# Fitting a helical minibinder to a universal stress protein

A surface made of greasy side chains and open backbone poses a double problem: a binder must cover the hydrocarbon while offering partners to peptide groups that would otherwise bond with water. This site, on the universal stress protein of Halolamina pelagica, combined both, with charged residues at its rim. All structures and binding effects described here were computed, and however reasonable they look, none was measured.

Target sequence: MLYRSEQPVFVVPDAAESFAAERLLVPTDGSENAARALPHAAELSRIDGGHVDLLNVIDLAEAGGAFNAGGLSSEFVERLESRGREAVEDAAEELRGHNPDAEVRTAVERADAAGSVADRIRTYVEDEGVDAVVMGSHGRSNLRRTLLGSVASNVLRGVDVPVLVAVRDGQ

Starting binder, 83 residues: SEEERRKLEKLAEFGFRMFRETMKEMSKDVVEYVEEKLKEGVSEEDKKEIEEYLENASEDEKLVAKQHVKFIMEVLKQLEKLQ

Structure prediction before any mutation:
């Protein structure tokens, strides 16, 4: 088959830049679907060494259904942040159960009207020098019949590093 | 080095296993075909053939498969350099 001038979908990265998975990102929202990534991230970190960042992104735009009346109360935002911190701490505990030697960082960040959850993840990857993302196919809802939830789909389209997707059993 | 080769072999095994697990609902024939092609080597002809084979998958399946295959191909490429 003749090769056309178009770039192939599977372009191999520049050989001068060796593959390294020294810093992994696992986005998590505390759901069982998101947690399916944790055993895989732990295994990868054991093989290549290193750091696993666990990130929760609070979606203030989605949470702000009542926001139009005058803004989210500080109590409501604090509750969302508390839930986000719990999600990443639970994920860290699970990750360390799989790999006690992992160096784990946790973060809770907000997505506002300027950007989506996926945009926040992309920016985190760039800012923190993430080498690969390991994430679940879905978040809290698994009622969709597609392979991917919207966050995962947008992350796959938007980041420049490998994104490895974990699915739930029976999917 | 020998340690680096062993690490890359484990990364490849991880990549293939995760690809199979993630894509198992896609089609067993497609997964097996892609795995066999990647194990035979990473060439421009193989890349093109894999892309044509994947063209019939859903958009979600294409997105996931392309990222997992990208990971595997990079690992296999570095293994090739160590020979």
């Amino acid at each position: 088959m003749l090769y056309r001038s178009e770039q192939p979908v599977f372009v191999v990265p520049d050989a001068a830049e060796s593959f390294a998975a020294e810093r992994l990102l696992v986005p998590t929202d505390g759901s069982e679907n998101a947690a399916r990534a944790l055993p895989h991230a732990a295994e990868l970190s054991r093989i290549d060494g290193g750091h696993v960042d666990l990130l929760n992104v609070i979606d203030l735009a989605e949470a702000g259904g009542a926001f139009n009346a005058g803004g989210l109360s500080s109590e409501f935002v604090e509750r969302l942040e508390s839930r986000g911190r719990e999600a990443v701490e639970d994920a860290a505990e699970e990750l360390r159960g799989h790999n006690p030697d992992a160096e784990v960082r946790t973060a809770v960040e907000r997505a506002d009207a300027a950007g989506s959850v996926a945009d926040r993840i992309r920016t985190y990857v760039e800012d923190e020098g993430v080498d690969a993302v390991v994430m679940g196919s879905h978040g809290r809802s698994n009622l969709r019949r597609t392979l991917l939830g919207s966050v995962a789909s947008n992350v796959l389209r938007g980041v420049d590093v490998p994104v490895l997707v974990a699915v739930r059993d029976g999917q | 080095s020998e340690e680096e080769r062993r690490k890359l072999e484990k990364l490849a095994e991880f990549g293939f296993r995760m690809f199979r697990e993630t894509m198992k609902e896609m089609s067993k024939d497609v997964v097996e075909y892609v795995e066999e092609k990647l194990k035979e080597g990473v060439s421009e002809e193989d890349k093109k053939e894999i892309e044509e084979y994947l063209e019939n998958a859903s958009e979600d399946e294409k997105l996931v498969a392309k990222q997992h295959v990208k990971f595997i191909m990079e690992v296999l490429k570095q293994l090739e350099k160590l020979q």

The binder initially laid helices 1 and 4 against the target's strand around V163 to A166 and the neighboring helices and loops. Each candidate was built from, and compared with, the best design so far, called the reference.

## 1. E51M+Q67F+E74Y

E51M+Q67F+E74Y was strongly disfavored by the calculation. In binder helix 4, Q67 had hydrogen-bonded to the backbone of target V163; phenylalanine cannot do that, and only packed against target L156. Y74 reached target F10 and V12 as well as F19, while position 51 in helix 3 stayed off the interface. The lost hydrogen bond was a plausible cost, although no mutation was tested separately.

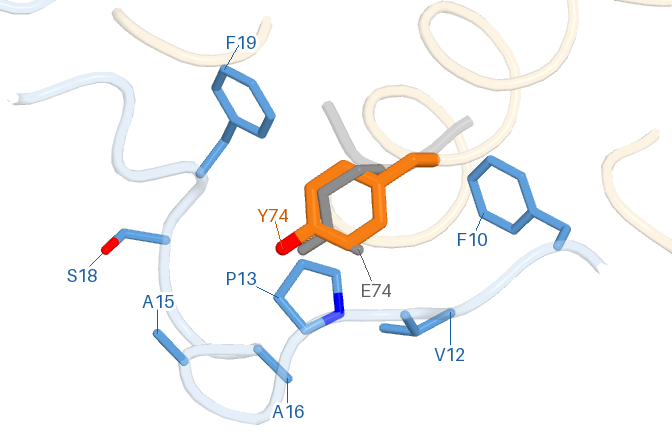
E74Y near target F10, V12 and F19, with the old side chain gray, the new one orange and target residues blue. These views use one predicted model apiece and draw its polar contacts as dashes; the description keeps to bonds found in a majority of the models.

## 2. K47L+E74K

K47L+E74K outperformed the starting design in silico and became the reference. In binder helix 3, K47 had made no lasting contact, whereas leucine settled against target F10, V11 and V12. Binder K74 packed on target F19, as the glutamate had. The added hydrophobic contact may have helped, but so might the charge reversal, given the target's many acidic residues.

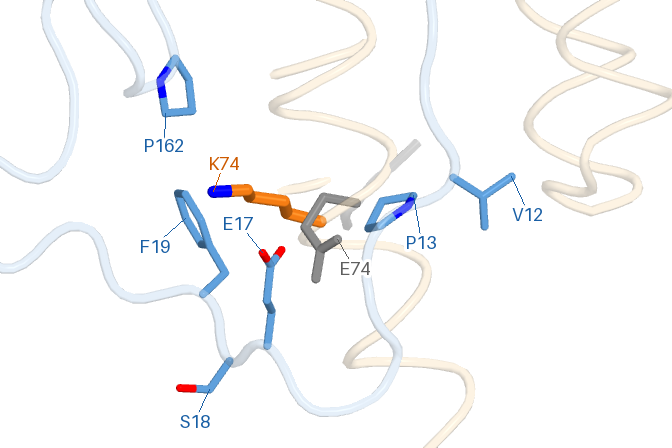
E74K beside target E17, S18 and F19.

## 3. V64A+A65V+M73A

V64A+A65V+M73A underperformed badly in silico. Binder V64 had nestled against target L147, L148 and V165; alanine merely grazed L147 and L156. Valine at binder position 65 hardly reached target F10, just like the alanine before it, and A73 gave up methionine's contact with target P13. Thinner packing at 64 seemed the likeliest cause.

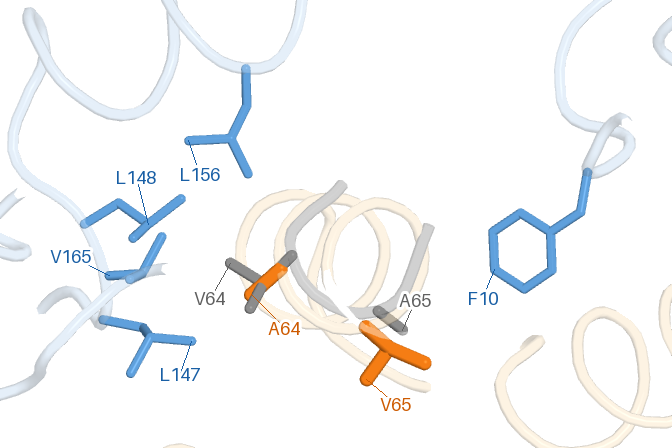
V64A and A65V with target F10, L147, L148, L156 and V165.

## 4. L54K+K66P+Q67N

The calculation heavily disfavored L54K+K66P+Q67N. The binder shifted, and its positions 54 and 66 let go of target F10 and V9, respectively. N67 still packed against target L156 and V163, but no longer hydrogen-bonded to their backbone as the longer glutamine did in the reference. Proline could also have distorted helix 4, so several explanations remained open.

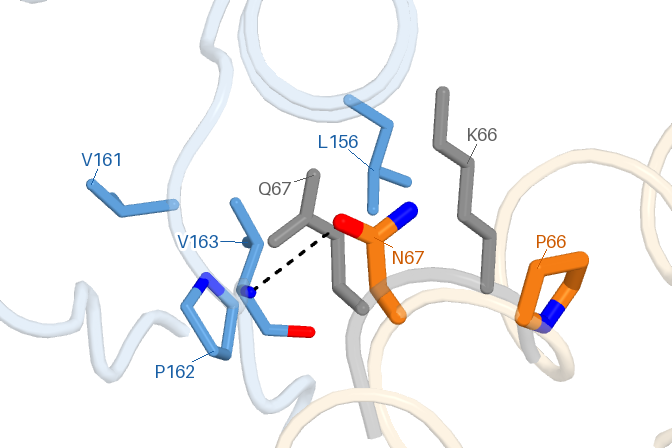
Q67N and K66P near target L156, P162 and V163, with the old binder laid onto the new pose.

## 5. D46L+Q67H

D46L+Q67H came out about level with the reference in silico and was not retained. Binder position 46 made no lasting contact either way. H67 preserved glutamine's packing and backbone hydrogen bonds with target L156 and V163, suggesting that its ring could do the amide's job. As the pose shifted, binder L63 gained contact with target L156, while binder D60 lost its hydrogen bond to target L148.

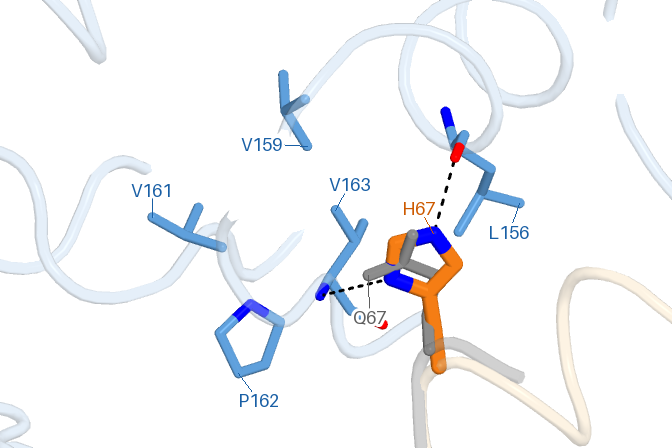
Q67H beside target L156, V161 and V163.

## 6. M18V

M18V was disfavored by the calculation. From binder helix 1, methionine had stretched across target H40, L164, V165 and A166. The short, branched valine touched only H40, so this position apparently needed enough length to reach the strand.

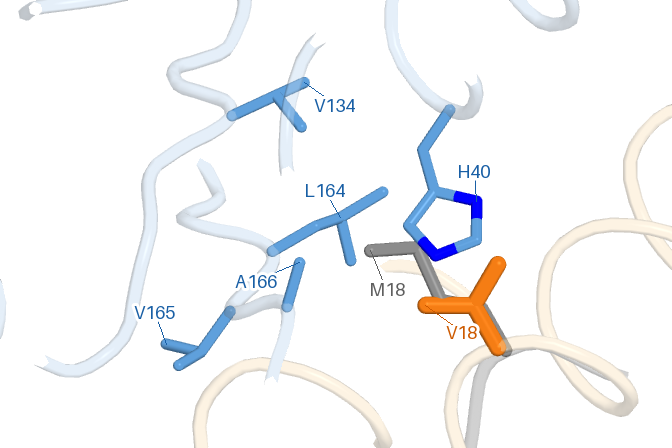
M18V with target H40, L164, V165 and A166.

## 7. T22D+Q67E+F71L

With T22D+Q67E+F71L, the candidate underperformed by a wide margin in silico. No reliable binding arrangement emerged, so its contacts could not be read. In the reference, binder T22 and Q67 had hydrogen-bonded to target backbone, and binder F71 had covered target F19, L44, P162 and L164. Carboxylates cannot ordinarily donate to backbone carbonyls, and leucine fills less space than phenylalanine; either could have contributed.

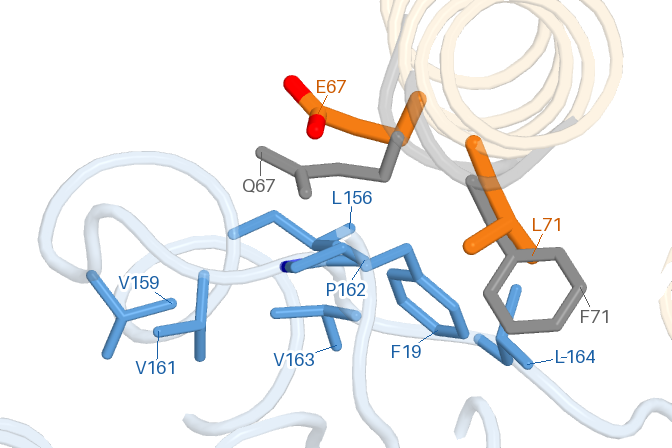
Q67E and F71L near target F19, L156, V163 and L164, with the variant laid onto the earlier design's pose.

## 8. H68N

H68N alone was strongly disfavored by the calculation. In binder helix 4, histidine had both packed on target L164 and hydrogen-bonded to the backbone of V165. Asparagine lost the bond and only brushed L164, and the pose moved. Polarity was evidently insufficient without the ring's reach and shape.

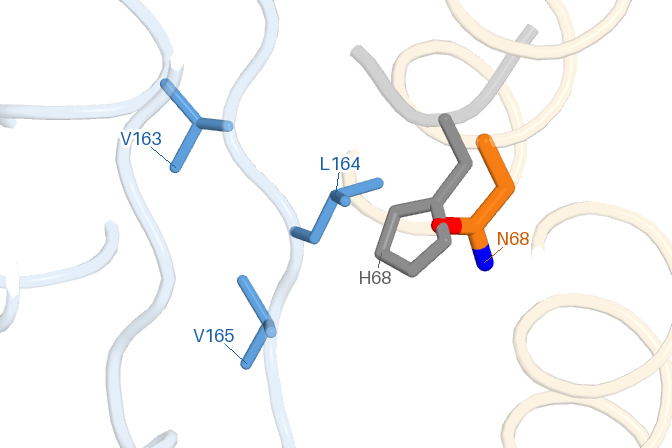
H68N beside target V163, L164 and V165.

## 9. E44P

E44P underperformed sharply in silico. Glutamate in binder helix 3 had rested against target V12, a contact proline did not keep. Binder F14 also came away from target L164. That remote loss suggested that proline, which lacks a backbone NH, had disturbed the helical bundle.

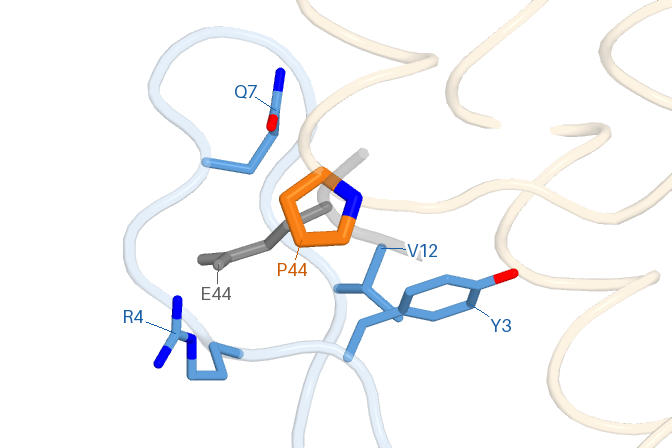
E44P near target Y3, R4, Q7 and V12.

## 10. D60I+Q67L

The calculation disfavored D60I+Q67L by a large margin. Binder D60 had hydrogen-bonded to the backbone of target L148, and Q67 to that of L156 and V163. With both made hydrophobic, the binder adopted a different pose, with I60 against target Y3 and L67 against target V9 and V11. The polar side chains had probably helped specify where helix 4 sat.

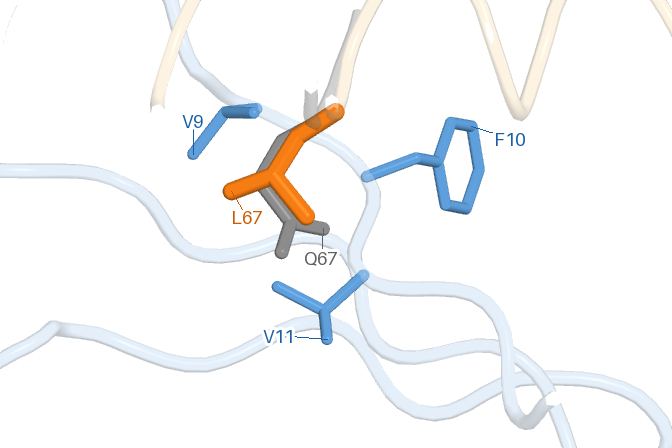
Q67L with target V9, F10 and V11, with the old binder laid onto the new pose.

## 11. K7Y

K7Y underperformed the reference in silico. In binder helix 1, lysine had packed on target I47 and formed a salt bridge with D48. Tyrosine touched both and hydrogen-bonded to D48, with some movement of the binder. Losing the charge pair or accommodating the rigid ring may have been costly, but the contacts did not settle it.

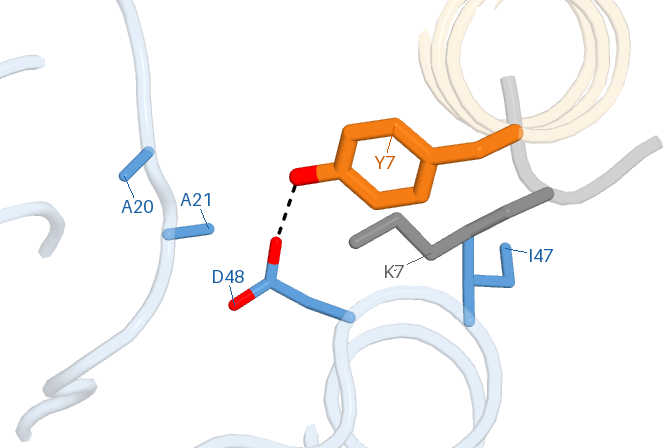
K7Y beside target I47 and D48.

## 12. K7L+K10Q+Q67H

K7L+K10Q+Q67H was favored by the calculation and became the new reference. The pose shifted, and binder L7 left the salt bridge behind to pack on target F19, joined there by binder E4. Binder Q10 stayed against target I47, and H67 kept the hydrogen bonds to target L156 and V163. The salt bridge was therefore dispensable in this setting. Since Q67H had appeared in a level candidate, repacking of helix 1 was an attractive, though unproven, explanation.

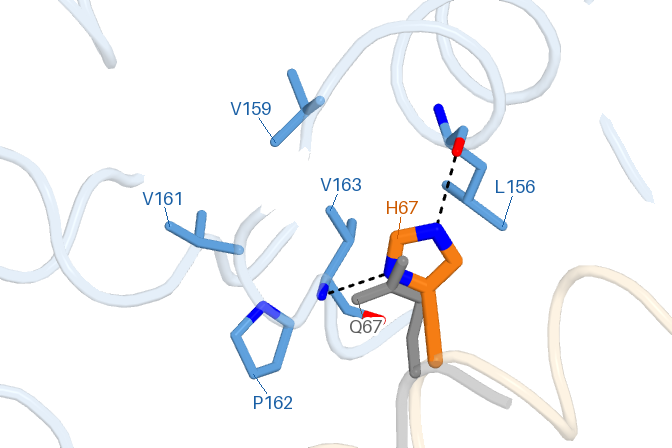
Q67H with target L156, P162 and V163.

## 13. F71V

In silico, F71V underperformed dramatically. The binder's phenylalanine had spanned target A20, L44, P162 and L164; valine touched only F19 and P162. The binder slid, and its E4, L7 and L8 all left target F19. The large ring seemed to both fill a hydrophobic hollow and hold the helices in place.

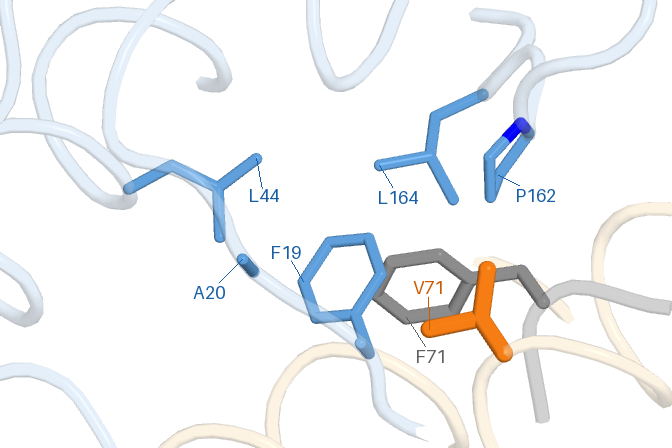
F71V among target F19, A20, L44, P162 and L164.

## 14. M73A

The calculation favored M73A, which was carried forward as the reference. Neither methionine nor alanine at this helix 4 position made lasting contact with the target, although binder D60 gained a hydrogen bond to the backbone of target L147. Local contacts did not explain the result; alanine's preference for helices may have played a part. The mutation had also been in candidate 3, where its companions or the different background may have masked a benefit.

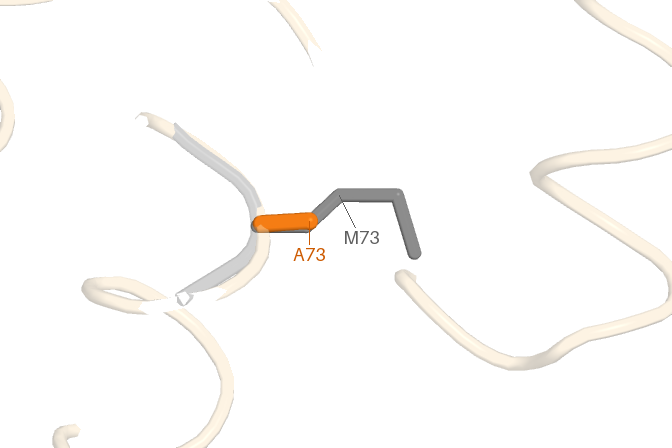
M73A, with no target residue close enough to be drawn.

## 15. H67Q+K74E

H67Q+K74E, which restored two starting residues, was strongly disfavored by the calculation. Binder Q67 made the same contacts as histidine. K74, however, had by now been packing on target A20 and hydrogen-bonding to its backbone, and glutamate made no lasting contact. Binder F71 also lost target A20. This pointed toward position 74, without isolating it.

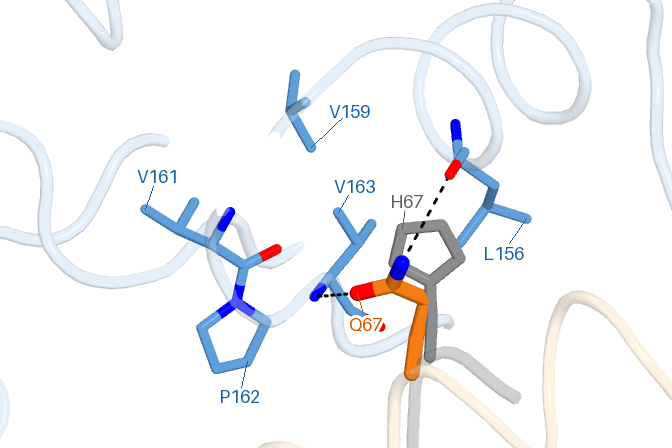
H67Q beside target L156, V161 and V163.

## 16. K74R

K74R was neither favored nor disfavored to any clear degree, and the reference kept its lysine. Arginine maintained the contacts with target A20, adding a hydrogen bond to the backbone of target D131 and packing against P162. These brought no evident gain, suggesting that either long, positive hydrogen-bond donor would serve.

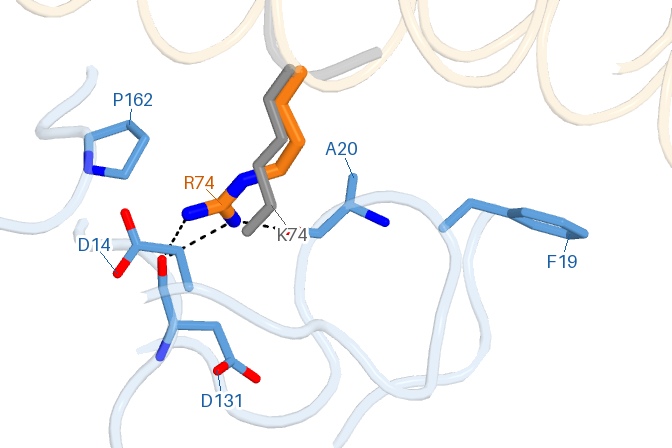
K74R with target A20, D131 and P162.

## The final design

Candidate 14 was the best overall, carrying K7L+K10Q+K47L+Q67H+M73A+E74K. It far outperformed the starting design in silico, with a confidently predicted interface.

Final sequence: SEEERRLLEQLAEFGFRMFRETMKEMSKDVVEYVEEKLKEGVSEEDLKEIEEYLENASEDEKLVAKHHVKFIAKVLKQLEKLQ

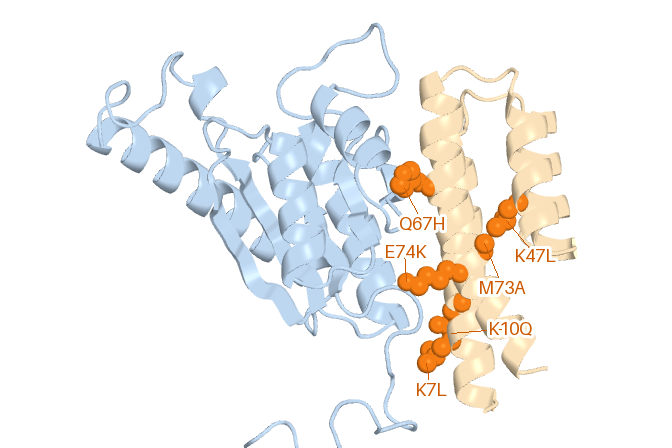
The final complex, with the target pale blue, the binder pale orange and side chains that differ from the start shown as orange spheres.

## What this target wants from a binder

The predictions favored a well-filled hydrophobic center, with a long side chain such as methionine at binder position 18 and a large ring at 71, both reaching target L164. Binder F14 shared that patch, and V64 probably needed its bulk against target L148 and V165. At the rim, binder L7, L8 and L11 gathered around target F19, while binder R17 paired with target E43.

Among those contacts, the predictions favored polar side chains able to reach the target's backbone: histidine at binder position 68 for V165, glutamine or histidine at 67 for L156 and V163, and lysine or arginine at 74 for A20. Binder T22 and D60 made similar bonds, although neither was mutated alone.

The calculations argued against shrinking the central side chains, putting proline into the helices, or replacing the backbone-binding residues with purely hydrophobic ones. Extra contacts alone did not ensure better predicted binding; the favored designs kept the hydrophobic center and its backbone hydrogen bonds together.